The target is a phage tail protein from Alphaproteobacteria, possibly a single domain of it.

Target sequence: MTETATLRARLRALETAKYALLAGEAVASVSHDGKSVSYSRGDLAAINAGIAEIKAQLGMGRRRAVGVRFG

Starting nanobody, numbered sequentially along the chain: QVQLQESGGGLVQPGGSLRLSCAASGSSFSSSIMGWYRQVPGKERELVATIFTGGGTDFADSARGRFTISRGNAKNTVYLQMNNLKPEDTAVYYCWSIDLATSLPVTWGQGTQVTVSS

The two are predicted to dock like this:
């Protein structure tokens, strides 16, 4: 399995967990590579950091929710 | 299983400095993103600093220019150097980690109190 394919699978797992938590689930469980990992809303900062790093490594550009303010 | 042990908190006067340490055990340190957040009683948690696996760093606006974050790879430890401390920096500081090379677990430390008071 290439490093890119591994990174994409991990990105999908983290994004699935993120959106489940944002949709109101108390715990988001994801399964990949035969393993199950659970996340809570307290993990969102770490999840977002992981997503941003994986996207950067894949060349997918910008970090989500960049703190750009107008005004 | 990853465990995080925080230390270095305490009481300091405004303008002072502290260095927090977060020692990690049980996982590949070099494949982990690590960071710090803080919680002021009665307020929401605030992300303070992140150090990425490649060594890049990011900081909250309130910390930028005053705090630095670094890795001691030989000691599996992340450091948060806090300079020019202000009363509004008073909080419980938590270390966190996510290991990108394994099943993507997130681990949290127990917290260390930082109090900045004149």
């Amino acid at each position: 399995m290439t490093e890119t394919a591994t990174l994409r699978a991990r990105l999908r797992a983290l994004e699935t967990a993120k959106y489940a938590l944002l949709a109101g689930e108390a715990v988001a469980s994801v399964s990949h590579d035969g393993k199950s990992v659970s996340y809570s809303r307290g993990d969102l900062a770490a999840i977002n950091a992981g997503i941003a790093e994986i996207k950067a490594q894949l060349g997918m550009g910008r970090r989500r929710a960049v703190g750009v303010r107008f005004g | 299983q990853v465990q995080l042990q925080e230390s270095g908190g305490g009481l300091v006067q405004p303008g002072g400095s502290l260095r927090l340490s977060c020692a990690a055990s049980g996982s590949s340190f070099s494949s982990s993103i690590m960071g710090w957040y803080r919680q002021v009683p009665g307020k929401e948690r605030e992300l303070v600093a992140t150090i990425f696996t490649g060594g890049g760093t990011d900081f909250a606006d309130s910390a930028r220019g005053r705090f630095t974050i670094s890795r001691g790879n030989a000691k599996n430890t992340v450091y948060l150097q806090m300079n020019n401390l202000k009363p509004e920096d008073t909080a419980v500081y938590y270390c966190w980690s996510i290991d990108l090379a394994t099943s993507l677990p997130v681990t949290w430390g127990q917290g260390t109190q930082v109090t900045v008071s004149s």

All structures and binding outcomes here are computed predictions, not measurements.

Q: What does G54Y, in the nanobody's CDR2, do to the starting design?

A: Predicted binding is stronger. The glycine only grazes the target's helical E53, whereas tyrosine rests against it, probably adding useful contact surface. In CDR3, I98 gains contact with target L14 while L100 loses target I54. This candidate becomes the reference.

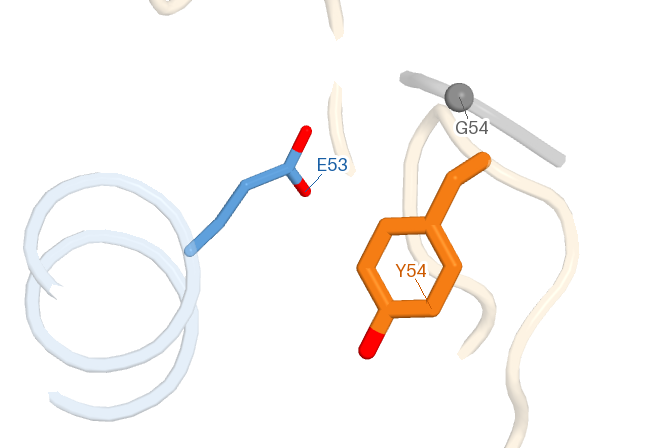
G54Y beside target E53, with the old side chain in gray, the new one in orange and target residues in blue. Dashes in these pictures mark polar contacts in a single prediction; the discussion ignores those that don't recur across predictions.

Q: How does the reference respond to T53K in CDR2 with W96V and L104W in CDR3?

A: Predicted binding is much weaker, and the candidate cannot be placed reliably on the target. In the reference, T53 hydrogen-bonds to target E53, W96 covers target A46 and A49, and L104 nestles against target R10, L14 and H32. Lost hydrogen bonding, a gap at 96 or crowding at 104 could each contribute.

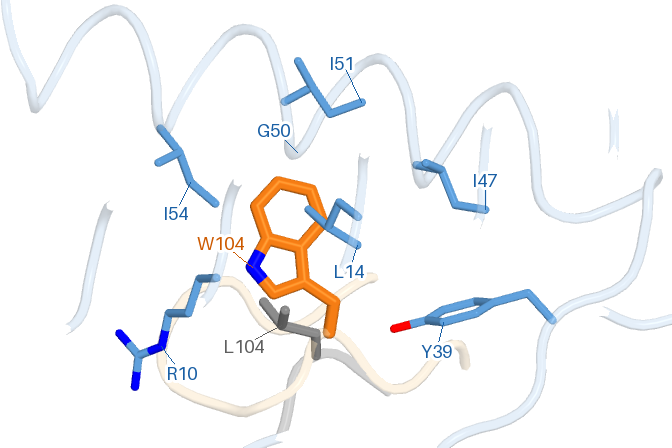
L104W laid onto the reference pose, with target R10, L14, Y39 and I54 among its neighbors.

Q: What about I33V in CDR1, Y54G in CDR2 and T102Y in CDR3?

A: Predicted binding is about the same, so the reference stays. V33 keeps target E53 but no longer reaches A49, and both position 54 and F52 lose their hold on E53. Y102, like the threonine, only skims the target. New contacts from L100 to target G50 and I54 may offset the losses.

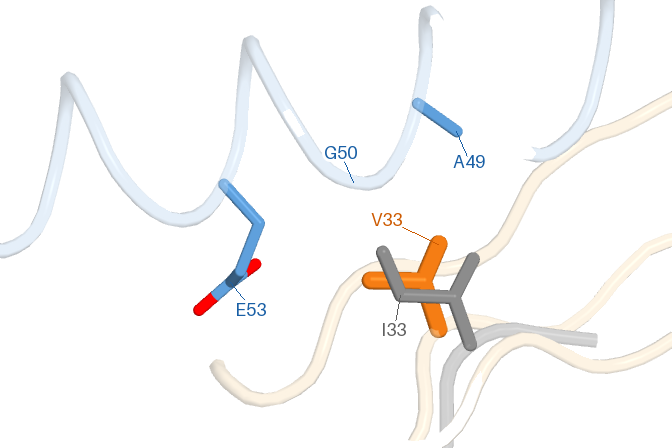
I33V near target A49, G50 and E53.

Q: Suppose CDR3 takes W96S, I98D and A101V together?

A: The result is far weaker predicted binding, with no dependable pose. W96 and I98 had covered a nonpolar patch made of target L14, A46 and A49, which a small serine and a charged aspartate probably suit poorly. A101 had bonded to target R10 through its backbone, and the valine's share in the outcome is unknown.

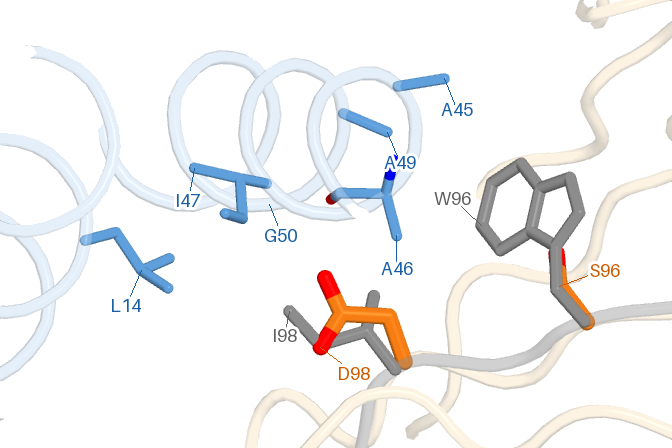
I98D and W96S laid onto the reference pose near target L14, A46 and A49.

Q: What happens with T102V and P105E, both in CDR3?

A: Predicted binding strengthens. Where T102 made only glancing contact, V102 forms a backbone hydrogen bond to H32 on a target strand. E105 brushes target V37 much as proline did, L100 gains target G50, and S103 loses target K35. The loop may be sitting more favorably, though neither replacement can take sole credit. Both enter the reference.

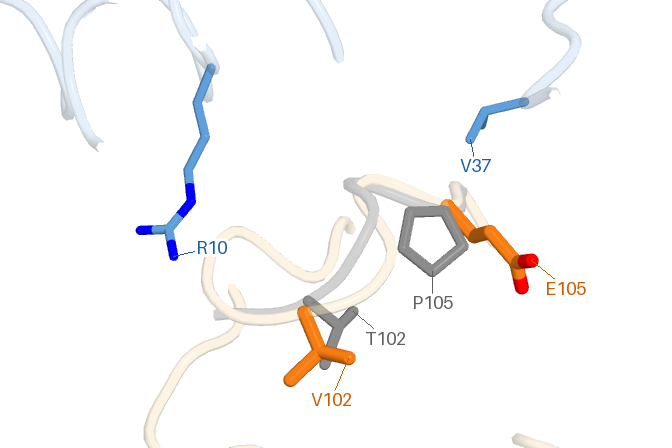
T102V and P105E with target R10 and V37.

Q: How do F52I in CDR2 and L104E in CDR3 fare?

A: Predicted binding falls sharply, and no convincing complex emerges. The F52 ring had lain across target A49 and E53, which isoleucine may cover less well. L104 had tucked against target R10 and H32. Glutamate might seem a partner for that arginine, but nonpolar residues also line the site, so burying a charge there is probably costly.

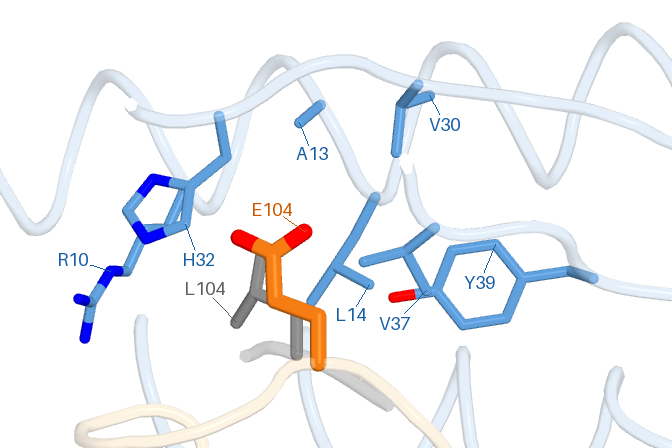
L104E among target residues including R10, L14, H32 and Y39.

Q: What comes of S30G in CDR1, T50L in CDR2 and I98L in CDR3?

A: This candidate has stronger predicted binding. T50 had hardly met target A49, while L50 reaches F70, in a loop near the target's end. L98 keeps target A46 but gives up L14, and position 30 has no lasting contact either way. The hydrophobic pairing of leucine and phenylalanine is a plausible source of the gain, although it is not isolated. All three replacements are carried into the reference.

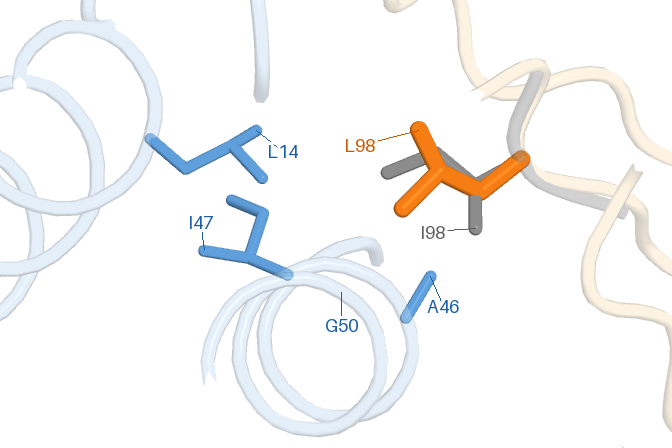
I98L near target L14, A46, I47 and G50.

Q: What does L98D do on its own in CDR3?

A: It greatly weakens predicted binding and leaves the pose uncertain. Leucine had rested on target A46. Aspartate is similar in size, but that nonpolar stretch of helix probably cannot compensate for stripping water from its charge.

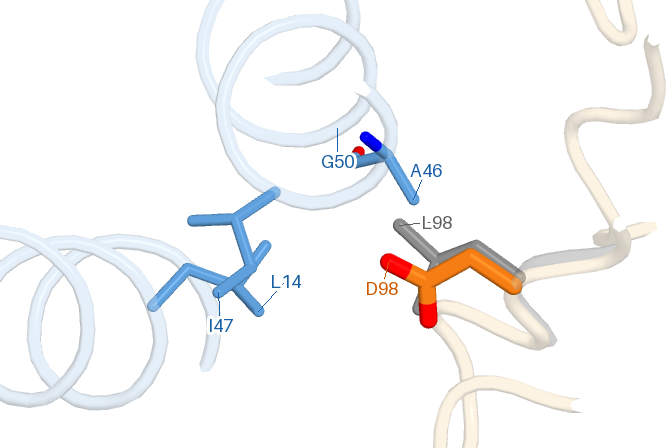
L98D laid onto the reference pose near target L14, A46, I47 and G50.

Q: And if I33T, Y54E and L104S are combined across the three CDRs?

A: Predicted binding is far weaker, with no trustworthy placement. I33 had touched target A49 and E53, Y54 had leaned on E53, and L104 had met R10 and H32. Each replacement is more polar, and E54 could also repel target E53, so the loss may have several causes.

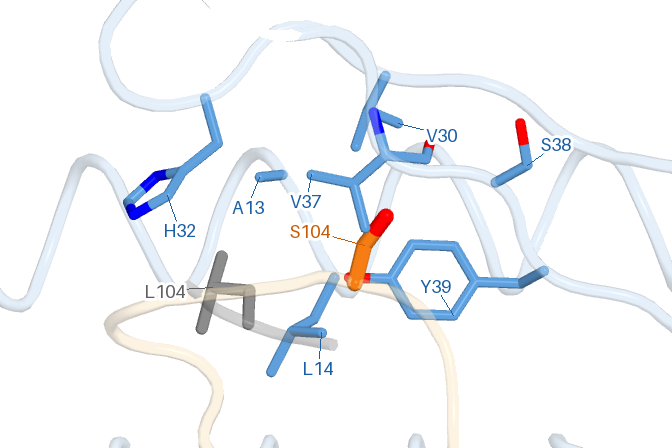
L104S laid onto the reference pose near target L14, H32, V37 and Y39.

Q: Where do F52S and D58N in CDR2, plus L104I in CDR3, lead?

A: They lead to much weaker predicted binding. S52 loses target A49 and scarcely reaches E53, while N58 drops the aspartate's faint contact with target G67 and V68. I104 keeps the leucine's contacts, including the backbone hydrogen bond to target Y39. Framework Y37 bonds to the backbone of target G42 and E105 settles against target V37, without rescuing the candidate. The missing ring at 52 is the likeliest cause.

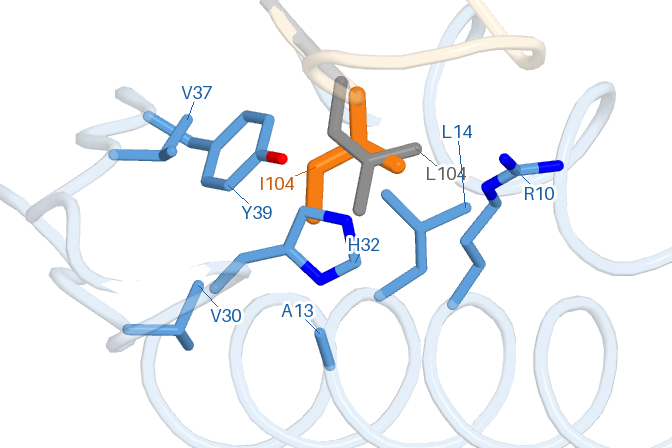
L104I with target R10, H32, Y39 and their neighbors.

Q: What is the effect of L104G alone in CDR3?

A: Predicted binding drops steeply, and the nanobody finds no reliable pose. Glycine could in principle still make the backbone bond to target Y39, but it has no side chain to set against R10 and H32. The empty space and added flexibility probably both hurt.

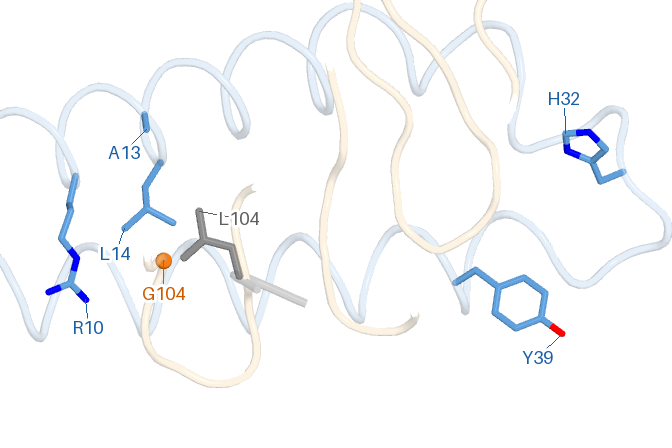
L104G near target R10, A13, L14, H32 and Y39.

Q: How does CDR1 respond to I33D?

A: Predicted binding becomes far weaker. Isoleucine had fitted against target A49 and E53. Aspartate gains a hydrogen bond to the backbone of target G50 but puts its negative charge close to E53. Repulsion and lost nonpolar contact apparently outweigh the new bond.

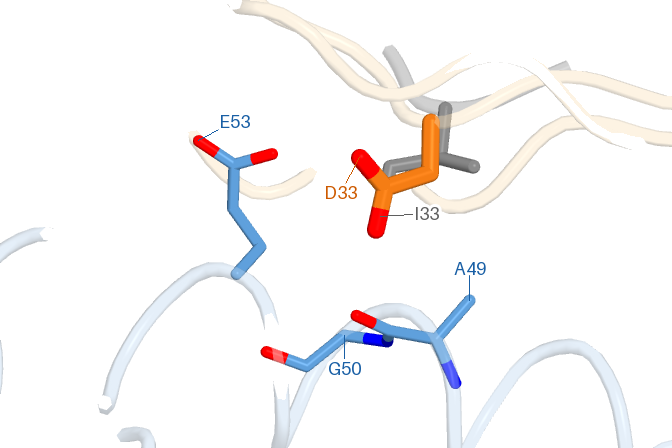
I33D beside target A49, G50 and E53.

Q: What follows from Y54M in CDR2 with L98N and L100G in CDR3?

A: Much weaker predicted binding follows, without a credible pose. Y54 had contacted target E53, L98 had covered A46, and L100 had lain over G50 and E53 while its backbone bonded to R10. Losing both leucines probably removes much of the hydrophobic grip on that helix, though the methionine's effect cannot be separated.

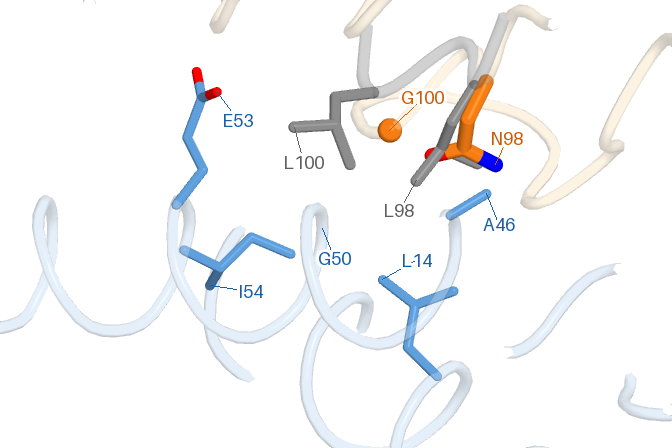
L100G and L98N laid onto the reference pose near target A46, G50 and E53.

Q: What does D99V do in CDR3?

A: Predicted binding is much weaker. Neither residue makes a lasting contact with the target, and L104 even gains target L14, so the contacts do not explain the result. The aspartate may help shape the loop.

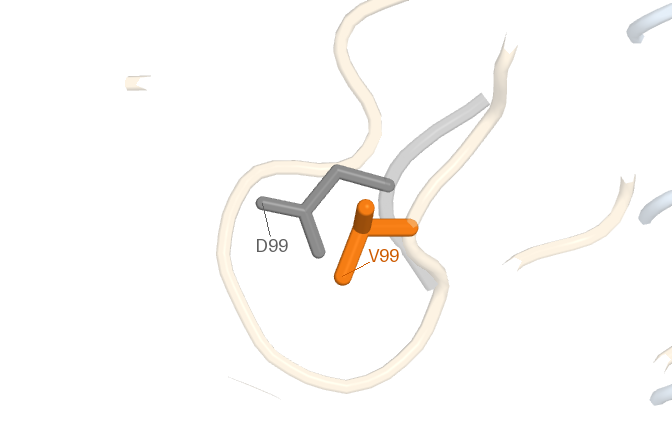
D99V, with no target residue close enough to be drawn.

Q: How does T53R, in CDR2, compare with the reference?

A: Its predicted binding is far weaker. Threonine hydrogen-bonds to target E53 through both backbone and side chain. Arginine still touches E53, but exchanges those bonds for a salt bridge. Together with the earlier lysine candidate, this suggests that a short, precise hydrogen-bonding fit matters more here than opposite charge.

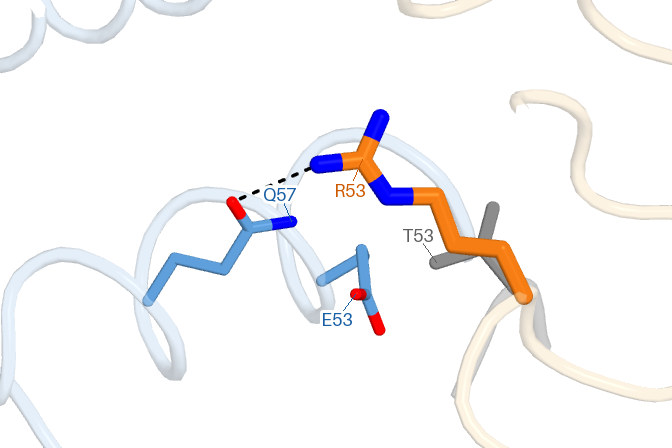
T53R with target E53 and Q57.

Q: What about pairing I33L in CDR1 with Y54P in CDR2?

A: The pair weakens predicted binding greatly. L33 preserves the contacts with target A49 and E53, but P54 leaves E53 and only grazes target R63. Neighboring T53 loses its backbone bond and close fit to E53, which suggests that proline distorts the loop.

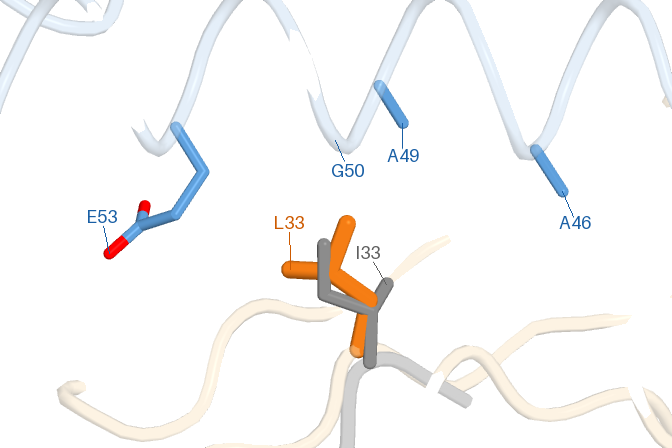
I33L near target A46, A49, G50 and E53.

Q: What happens when CDR2 takes T57R?

A: Predicted binding is essentially unchanged, and the reference is kept. Neither side chain engages the target steadily, which probably explains the tolerance. A hydrogen bond appears between framework Y37 and the backbone of target G42, with no evident benefit.

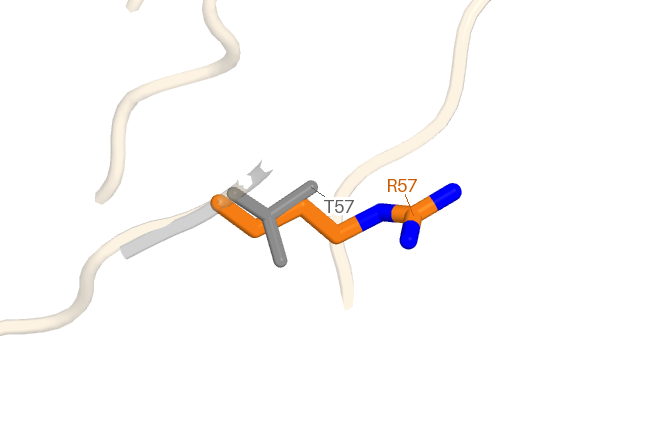
T57R, with no target residue near enough to be shown.

Q: How does L98F fare in CDR3?

A: Predicted binding is weaker. Phenylalanine keeps target A46 and adds L14, Y39 and G50, and framework Y37 bonds to the A46 backbone. However, V106 loses target D43. The larger ring may nudge its neighbors out of place, so touching more of the target need not mean fitting it better.

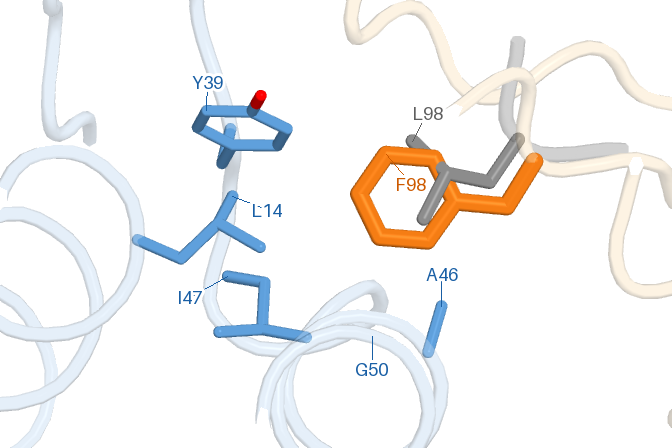
L98F among target L14, Y39, A46, I47 and G50.

Q: What do M34T in CDR1 and F52Y and Y54D in CDR2 do together?

A: They give weaker predicted binding. Y52 keeps target E53 but trades A49 for R63, and D54 leaves E53 to form a salt bridge with R63. Position 34 stays clear of the target. Contact with the arginine seems a poor exchange for contact with the helix, though an internal effect of M34T is also possible.

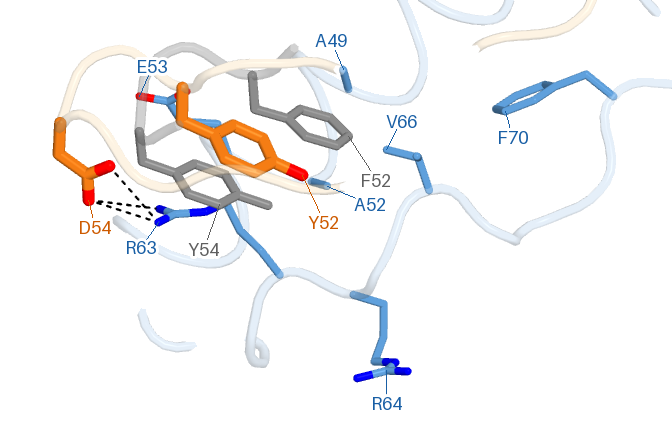
F52Y and Y54D with target A49, E53, R63 and nearby residues.

The best design overall is the reference carrying S30G, T50L, G54Y, I98L, T102V and P105E. Its predicted binding is far stronger than that of the start, with moderate confidence in the modelled interface.

Final sequence: QVQLQESGGGLVQPGGSLRLSCAASGSSFGSSIMGWYRQVPGKERELVALIFTYGGTDFADSARGRFTISRGNAKNTVYLQMNNLKPEDTAVYYCWSLDLAVSLEVTWGQGTQVTVSS

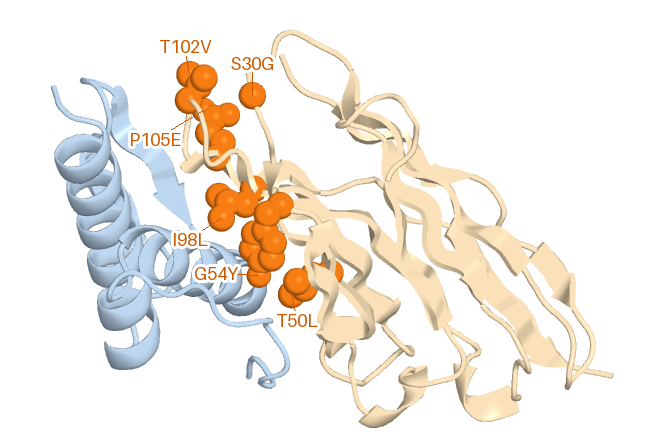
The final complex, with the target in pale blue, the nanobody in pale orange and side chains that differ from the start as orange spheres.

The predictions favor a binder that covers the target helix at A46, A49, G50 and E53 with well-fitted nonpolar side chains. That means an aliphatic residue at 33, phenylalanine at 52, tryptophan at 96 and medium-sized aliphatic residues at 98 and 100. Target E53 appears best served by hydrogen bonds from T53, with Y54 alongside, and L50 extends the interface to target F70.

In CDR3, the favored arrangement sets L104 against target R10 and H32, with backbone hydrogen bonds from positions 100 and 101 to R10, from 102 to H32 and from 104 to Y39. V106 and framework Y37 and W108 complete the contact around target D43 to A46, and D99 is worth keeping despite its lack of direct contact.

The predictions argue against negative charge at 33 or 98, a bulky ring at 98, removing the side chain at 104, long basic residues at 53 and probably proline at 54. On this target, a new salt bridge or hydrogen bond is not expected to repay the loss of a close fit.